User: Which surface of NAD(P)H-quinone oxidoreductase subunit N, from Cyanophyceae, does this 78-residue minibinder cover?

Target: MPLLNLVLDNGSRFVADVEKHSSIALWAPPEGGIEGNYQRRLRGIGYRTQIITAKGLGDISRFLLESHGVRPAHLGKKDKRVFTLPPELAIYMDTLPASAKGFVLWIIEGKVLSLFELESLVGLPAAVPKLKVIVEVGSDYNIRWMPLEQAVSKMAEGR

Starting binder: SEAERRARVAERVAKLREMIAKTRQLVEDVFAPGNPKHQEYLDKLDAAERRVNASDDEADLKEVLQRLFAYIGEVNAN

This is the structural model for those sequences.
Amino acid sequence: MPLLNLVLDNGSRFVADVEKHSSIALWAPPEGGIEGNYQRRLRGIGYRTQIITAKGLGDISRFLLESHGVRPAHLGKKDKRVFTLPPELAIYMDTLPASAKGFVLWIIEGKVLSLFELESLVGLPAAVPKLKVIVEVGSDYNIRWMPLEQAVSKMAEGR
Amino acid sequence: SEAERRARVAERVAKLREMIAKTRQLVEDVFAPGNPKHQEYLDKLDAAERRVNASDDEADLKEVLQRLFAYIGEVNAN
């Protein structure tokens, strides 16, 4: 456990955990920057990435329930995934090259997310093929991470 | 407080009921009525709704949410 976060990690363990768990909670150092290396490594092995603030994502607890606007015209068919994603994310997923390993939604400033919203992000990769989710839930002197479900469970116990 | 907990439970129940309704519509859009999977997923959603309507436990409702995401993914894969 502590060894997963030690200084000698060149990002391979992070990538392996992202691929294994699909949803990751992350604590980045307050000065920032080192998480950019992990983002670049994900891109280097074939992921597309999108960084968004938690506030910019909208109300996650509602977007699965809302009819999103107009389907992207280039889809030409009923795309049920539009009902489970914000329209912008649905477009990115639909235009993902077949050669891509997947799409990483990297959410910063995630402290504002409710427990229900975090639980939704835990489940979202099961509903959206090839989606991985990283949520920055806080800061720490050294970068560290764990499965999002584990982090959410700890938050629920602490209430 | 207990009042705050009950309010959170009520909100989760309301959101899950809406999500189940949308997932039922997804099942109707993907599977024709004669497809065995049509009835299979409607039965799963009926069970999820019964569980939501009977529950007052946030951990239980969290499990239903995770199952709904899995169902959505399975239906979308067809």

Reply: It covers a helical face running from target F116 to A127, mostly nonpolar apart from E119 and S120, and a neighbouring loop carrying target L64 and L65. The binder lays its first and third helices across them. All structures and binding outcomes here are computed predictions, not laboratory measurements. Each trial is compared with the baseline, the best design so far.

User: What does K62R/L65I do?

Reply: The modelled interaction gets weaker. On helix 3, binder R62 gains a salt bridge to target E119 but loses lysine's hydrogen bond to target S153. Binder I65 touches target F116 and E119 as leucine does, so the contacts leave the cause unclear.

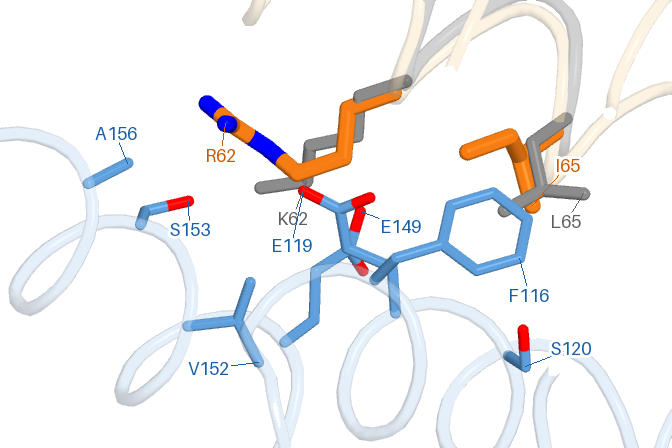
K62R/L65I near target F116, E119 and S153, with old side chains gray, new ones orange and target residues blue. In every panel, a dashed line is a polar contact in that particular model; a bond that most other predictions lack is treated as absent in the text.

User: And E58A/L65Y?

Reply: It is predicted to bind far worse, with no reliable placement. In the baseline, binder E58 only grazes target R159, whereas binder L65 rests against target F116 and E119. Tyrosine may be too long for that space.

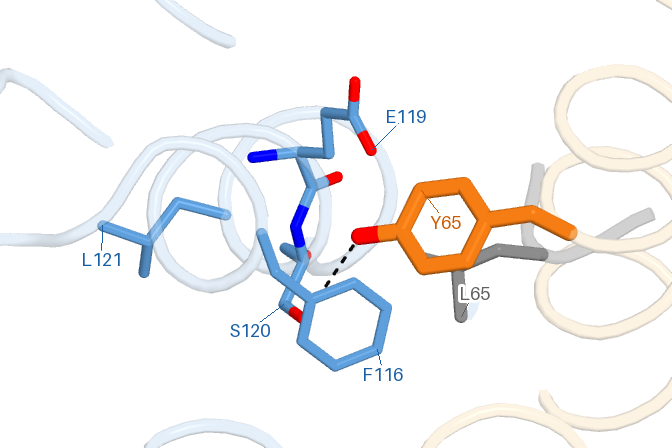
L65Y beside target F116, E119 and S120.

User: What about L65E/F69M?

Reply: Predicted binding is much weaker, and the binder's position becomes uncertain. Glutamate at binder 65 would face the like charge of target E119. Methionine also removes the helix 3 ring that covers target L64, S120, G123, L124 and A127.

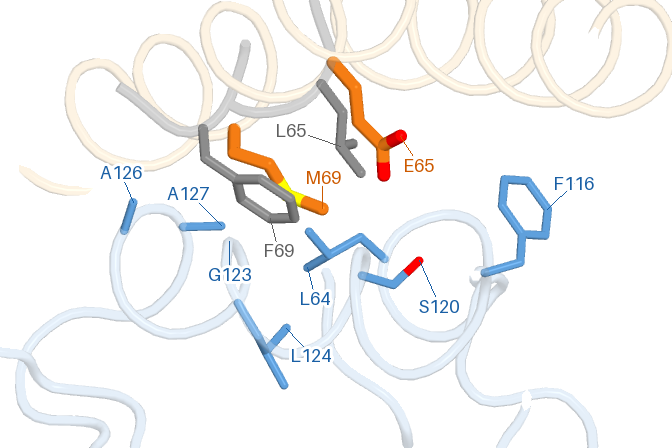
L65E/F69M with target L64, F116, S120 and L124.

User: How does K62Y/G73F fare?

Reply: Far worse in the prediction, which settles on no convincing complex. Binder K62 normally lies against target E119, and binder G73 skims target A126 and A127. Lost positive charge or crowding by the new rings could be responsible.

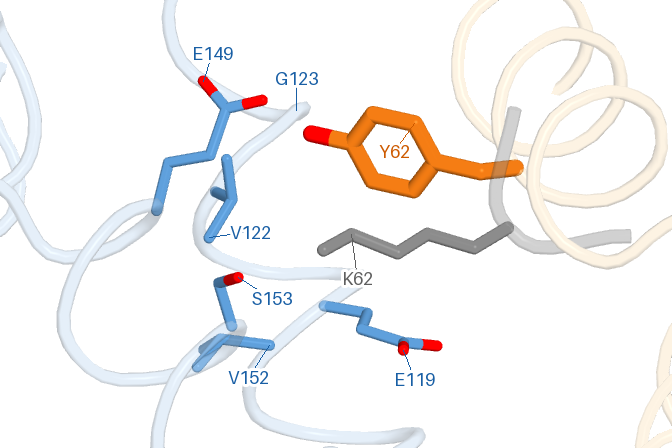
K62Y near target E119, V152 and S153.

User: What happens with L26K/K62L?

Reply: The modelled interaction gets much weaker, leaving no dependable pose. Binder 62 again loses its charge beside target E119. However, binder L26, on helix 1, has no consistent target contact, and lysine there might disturb the binder's own packing.

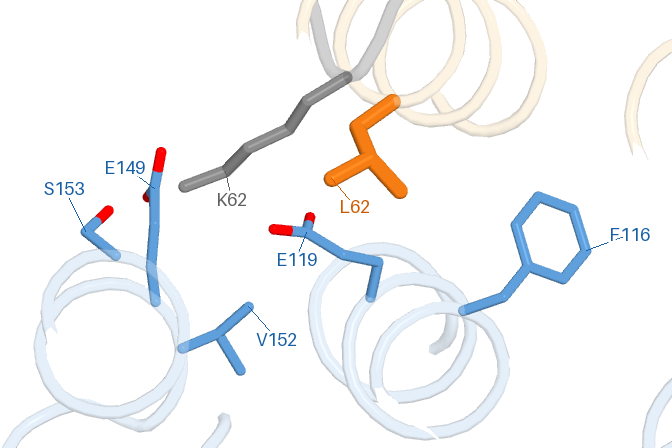
K62L beside target E119, E149 and S153.

User: And V30L/I72L?

Reply: This pair is predicted to bind worse. Binder L30 reaches target R81 from helix 1, while binder 72, on helix 3, trades target T84 and A127 for L64. The new contacts may not compensate for the old ones.

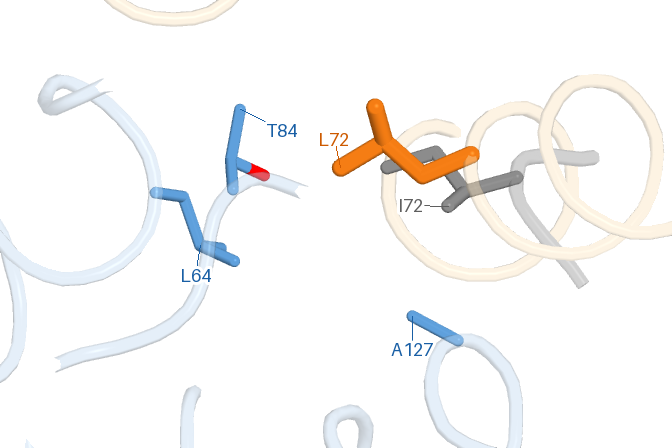
I72L among target L64, T84 and A127.

User: What does K62R/Q66Y give?

Reply: A stronger modelled interaction, so this becomes the baseline. Binder Q66 hydrogen-bonds to the backbone of target E119 and G123; tyrosine instead lies against target E119, V122 and E149. Binder R62 forms a salt bridge with target E119 and touches V152. Since K62R also appears in a losing pair, the broad tyrosine ring plausibly matters, though it is not tested alone.

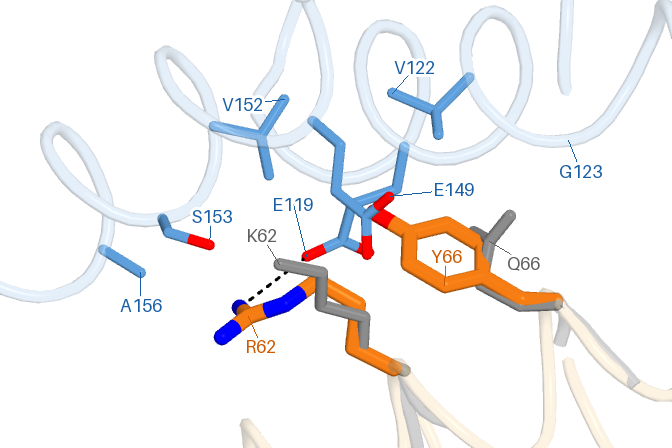
K62R/Q66Y with target E119, V122, E149 and V152.

User: How about K15F/F69N?

Reply: It is predicted to bind much worse. On helix 1, binder F15 gives up lysine's hydrogen bond to target S61 but adds contact with target L65. Binder N69 keeps only target G123, losing L64, S120 and L124. A small polar side chain probably covers this largely nonpolar patch poorly.

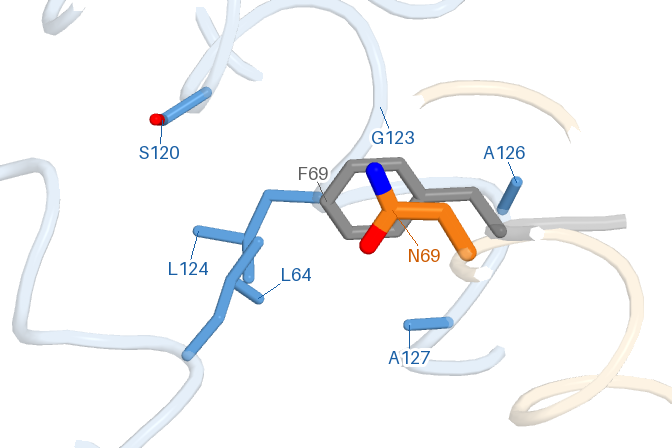
F69N facing target L64, S120, G123 and L124.

User: And R62N/N76E?

Reply: Predicted binding falls sharply, and no trustworthy pose emerges. Asparagine cannot reproduce binder R62's salt bridge to target E119. Binder N76 has no regular target partner, so the effect of glutamate there is unclear.

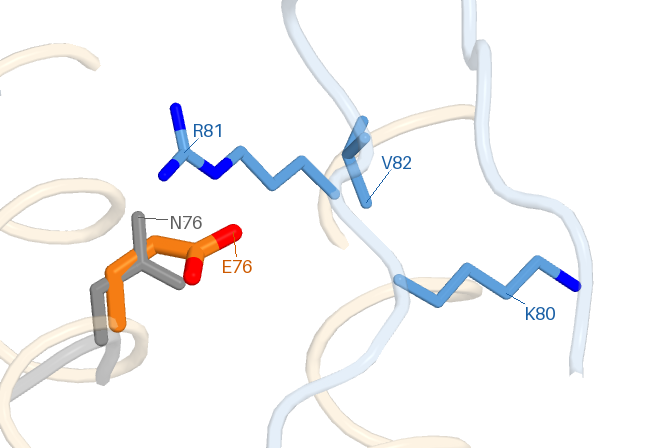
N76E laid onto the earlier design's pose, near target K80, R81 and V82.

User: What comes of R12F/T23Y?

Reply: The modelled interaction gets far weaker, and the binder shifts. On helix 1, binder F12 meets target L115, F116 and E119 but sacrifices arginine's salt bridge to E119. Binder 23 makes only glancing contact before and after. Extra nonpolar contact seems a poor exchange for the charge pair.

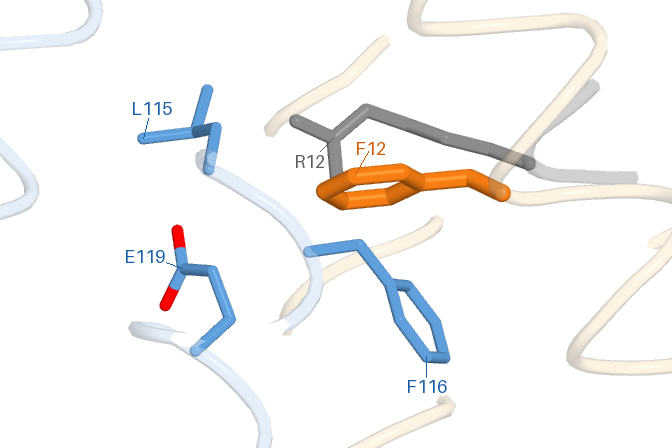
R12F beside target L115, F116 and E119.

User: And R12F/F69Y?

Reply: This too is predicted to bind far worse. The same salt bridge disappears, and binder Y69 touches target A127 in place of L64. As the pose moves, binder E18 and K22 leave target L65. R12F is a shared suspect, but neither trial isolates it.

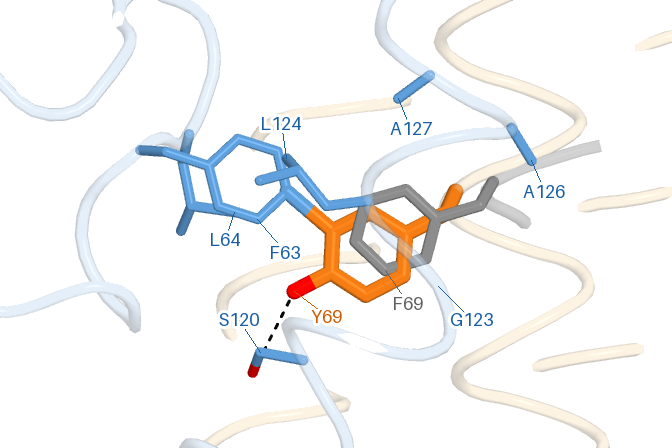
F69Y with target L64, S120, L124 and A127.

User: What does E18D/Y66H do?

Reply: It greatly weakens the modelled interaction. The shorter binder D18, on helix 1, no longer reaches target L65. Binder H66 hydrogen-bonds to the backbone of target E119 but loses tyrosine's contacts with V122 and E149. The binder repositions, perhaps because both helices lose support.

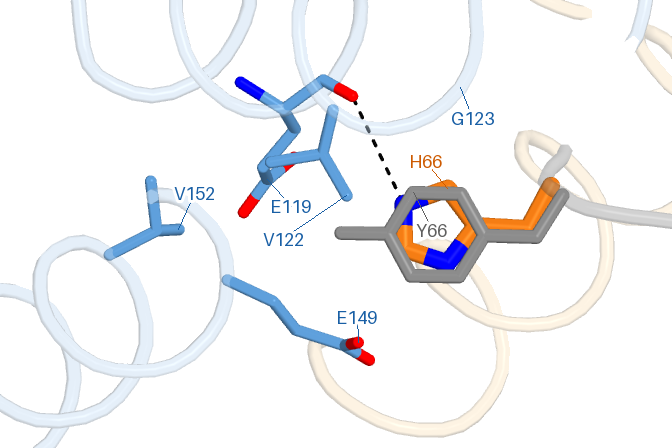
Y66H near target E119, V122 and E149.

User: How does I72V/G73N turn out?

Reply: Predicted binding is much worse, with an altered pose. Binder 72 exchanges target F83 and A127 for L64. Binder N73 presses against target A126 and A127 and hydrogen-bonds to the A126 backbone. Despite that bond, a side chain replacing glycine may obstruct the helix's close approach.

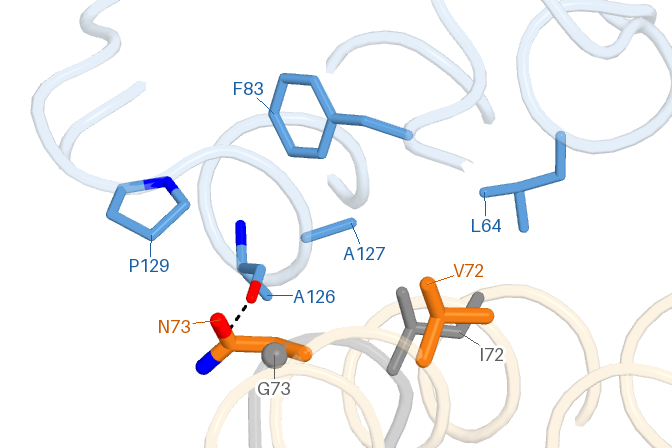
I72V/G73N with target L64, F83, A126 and A127.

User: And I72M/N78Q?

Reply: The modelled interaction is essentially unchanged, and the baseline stays. Binder M72 only brushes target A127, where isoleucine contacts both F83 and A127, suggesting some tolerance here. Binder 78, at the chain's end, has no lasting target contact either way.

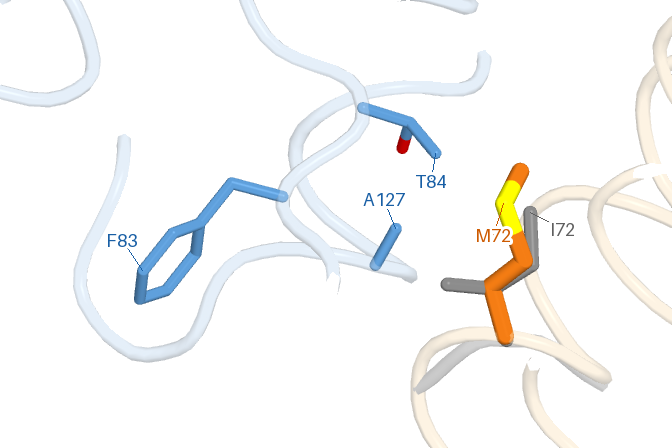
I72M beside target F83, T84 and A127.

User: What about T23L/D29Q?

Reply: It is predicted to bind better, and both helix 1 substitutions join the baseline. Binder T23 scarcely reaches target F83, whereas leucine settles against target L65 in a shifted pose. Binder Q29 loses aspartate's salt bridge to target K80 and just grazes V82. The nonpolar contact may outweigh that loss, or releasing the bridge may permit a better fit.

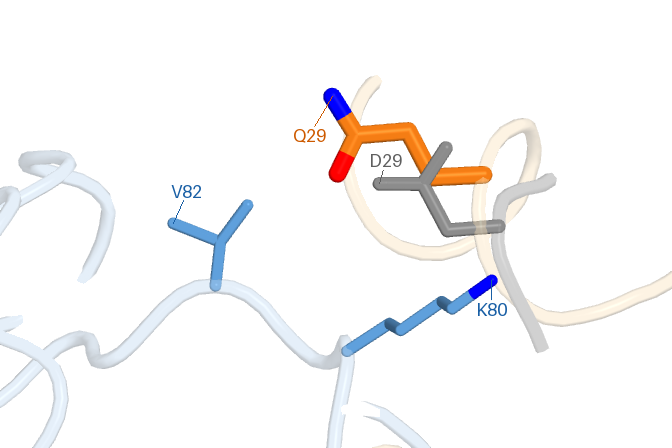
D29Q near target K80 and V82.

User: How does F69L/A77V do?

Reply: The modelled interaction gets much weaker. Binder L69 picks up target A127 but loses L64 and L124, while binder V77, late in helix 3, adds contact with target P129. Being hydrophobic may not suffice at 69 without a broad ring.

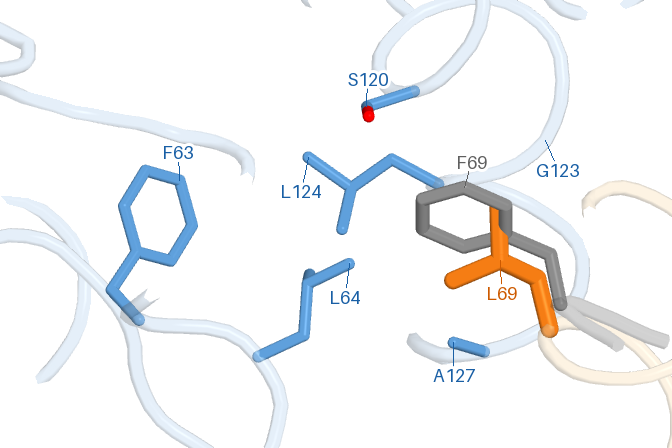
F69L among target L64, G123, L124 and A127.

User: And K15M/R62K?

Reply: It is predicted to bind far worse, without a credible pose. In the baseline, binder K15 leans on target F116, and binder R62 engages target E119 and V152. The starting design docks with lysine at 62, so that substitution alone is no obvious explanation; losing the charge at 15 may contribute.

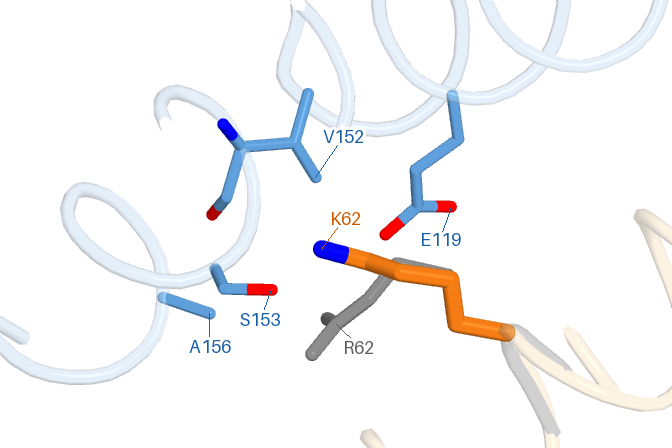
R62K laid onto the earlier design's pose, beside target E119, V152 and S153.

User: What happens with L65H/F69W?

Reply: The modelled interaction gets stronger, making this the baseline. Binder H65 keeps leucine's contacts with target F116 and E119 and adds hydrogen bonds to E119 and S120. Binder W69 retains target S120, G123 and L124, losing L64 but gaining F63 and A127. Binder L16 also meets target F116, while binder R62 leaves target V152. Histidine plausibly satisfies the polar groups as tryptophan covers more surface, but their contributions cannot be separated.

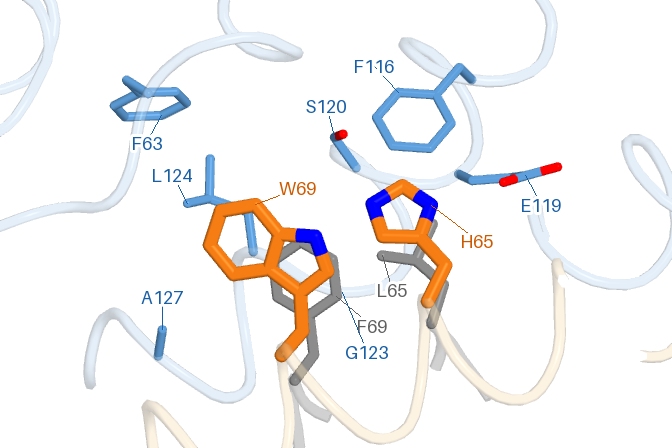
L65H/F69W with target F63, F116, E119, S120 and L124.

User: And Q29Y/Y66K?

Reply: Predicted binding gets worse. Binder Y29 gains contact with target P72 and V82, where glutamate's amide counterpart, Q29, only skims target R81. Binder K66 forms a salt bridge with target E149 but gives up tyrosine's packing across E119, V122 and E149, which may be worth more.

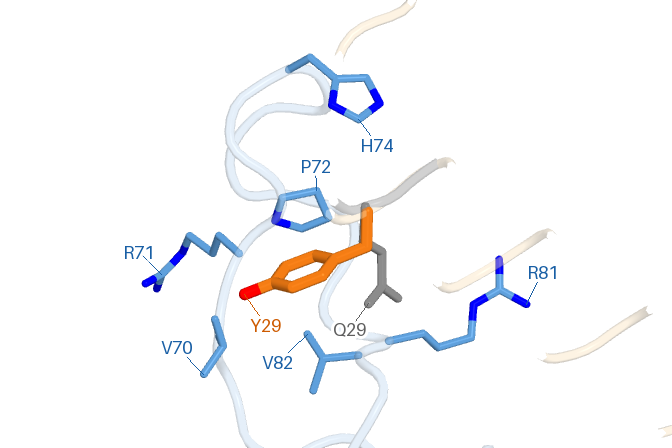
Q29Y near target P72, R81 and V82, with the old binder laid onto the new pose.

User: Which design is best overall?

Reply: The one carrying T23L/D29Q/K62R/L65H/Q66Y/F69W. It is predicted to bind far better than the start, with a confidently modelled interface.

Final binder: SEAERRARVAERVAKLREMIAKLRQLVEQVFAPGNPKHQEYLDKLDAAERRVNASDDEADLREVHYRLWAYIGEVNAN

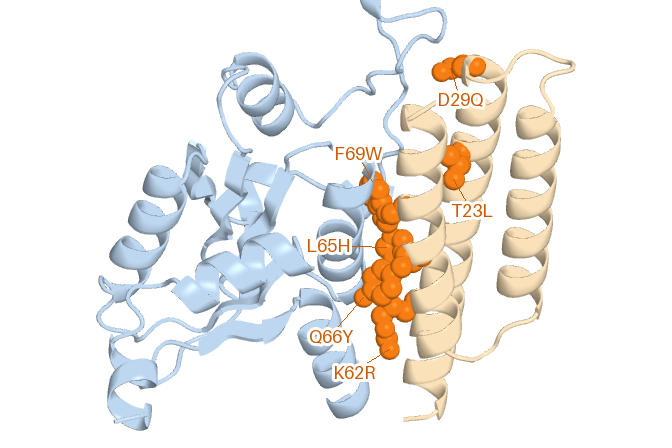
The whole final complex, with the target pale blue, the binder pale orange and side chains that differ from the start as orange spheres.

User: What does this target want from a binder?

Reply: Because the substitutions come in pairs, single-position preferences are inferences. On binder helix 3, the predictions favor tryptophan at 69 over target F63, G123 and L124, tyrosine at 66 across target V122 and E149, and histidine at 65 hydrogen-bonding to target E119 and S120. They also favor arginines at binder 12 and 62 beside target E119. Helix 1 covers target F116 with R12, K15 and L16, and does better with L23 and Q29 together, although neither contacts the target firmly in the final model.

The predictions disfavor pairs that remove positive charge at binder 12, 15 or 62, shrink the side chain at 69, replace tyrosine at 66, put glutamate or tyrosine at 65, or enlarge G73. Binder 72 appears to accept isoleucine or methionine. A new hydrogen bond or salt bridge does not by itself ensure stronger predicted binding, particularly when existing packing is lost.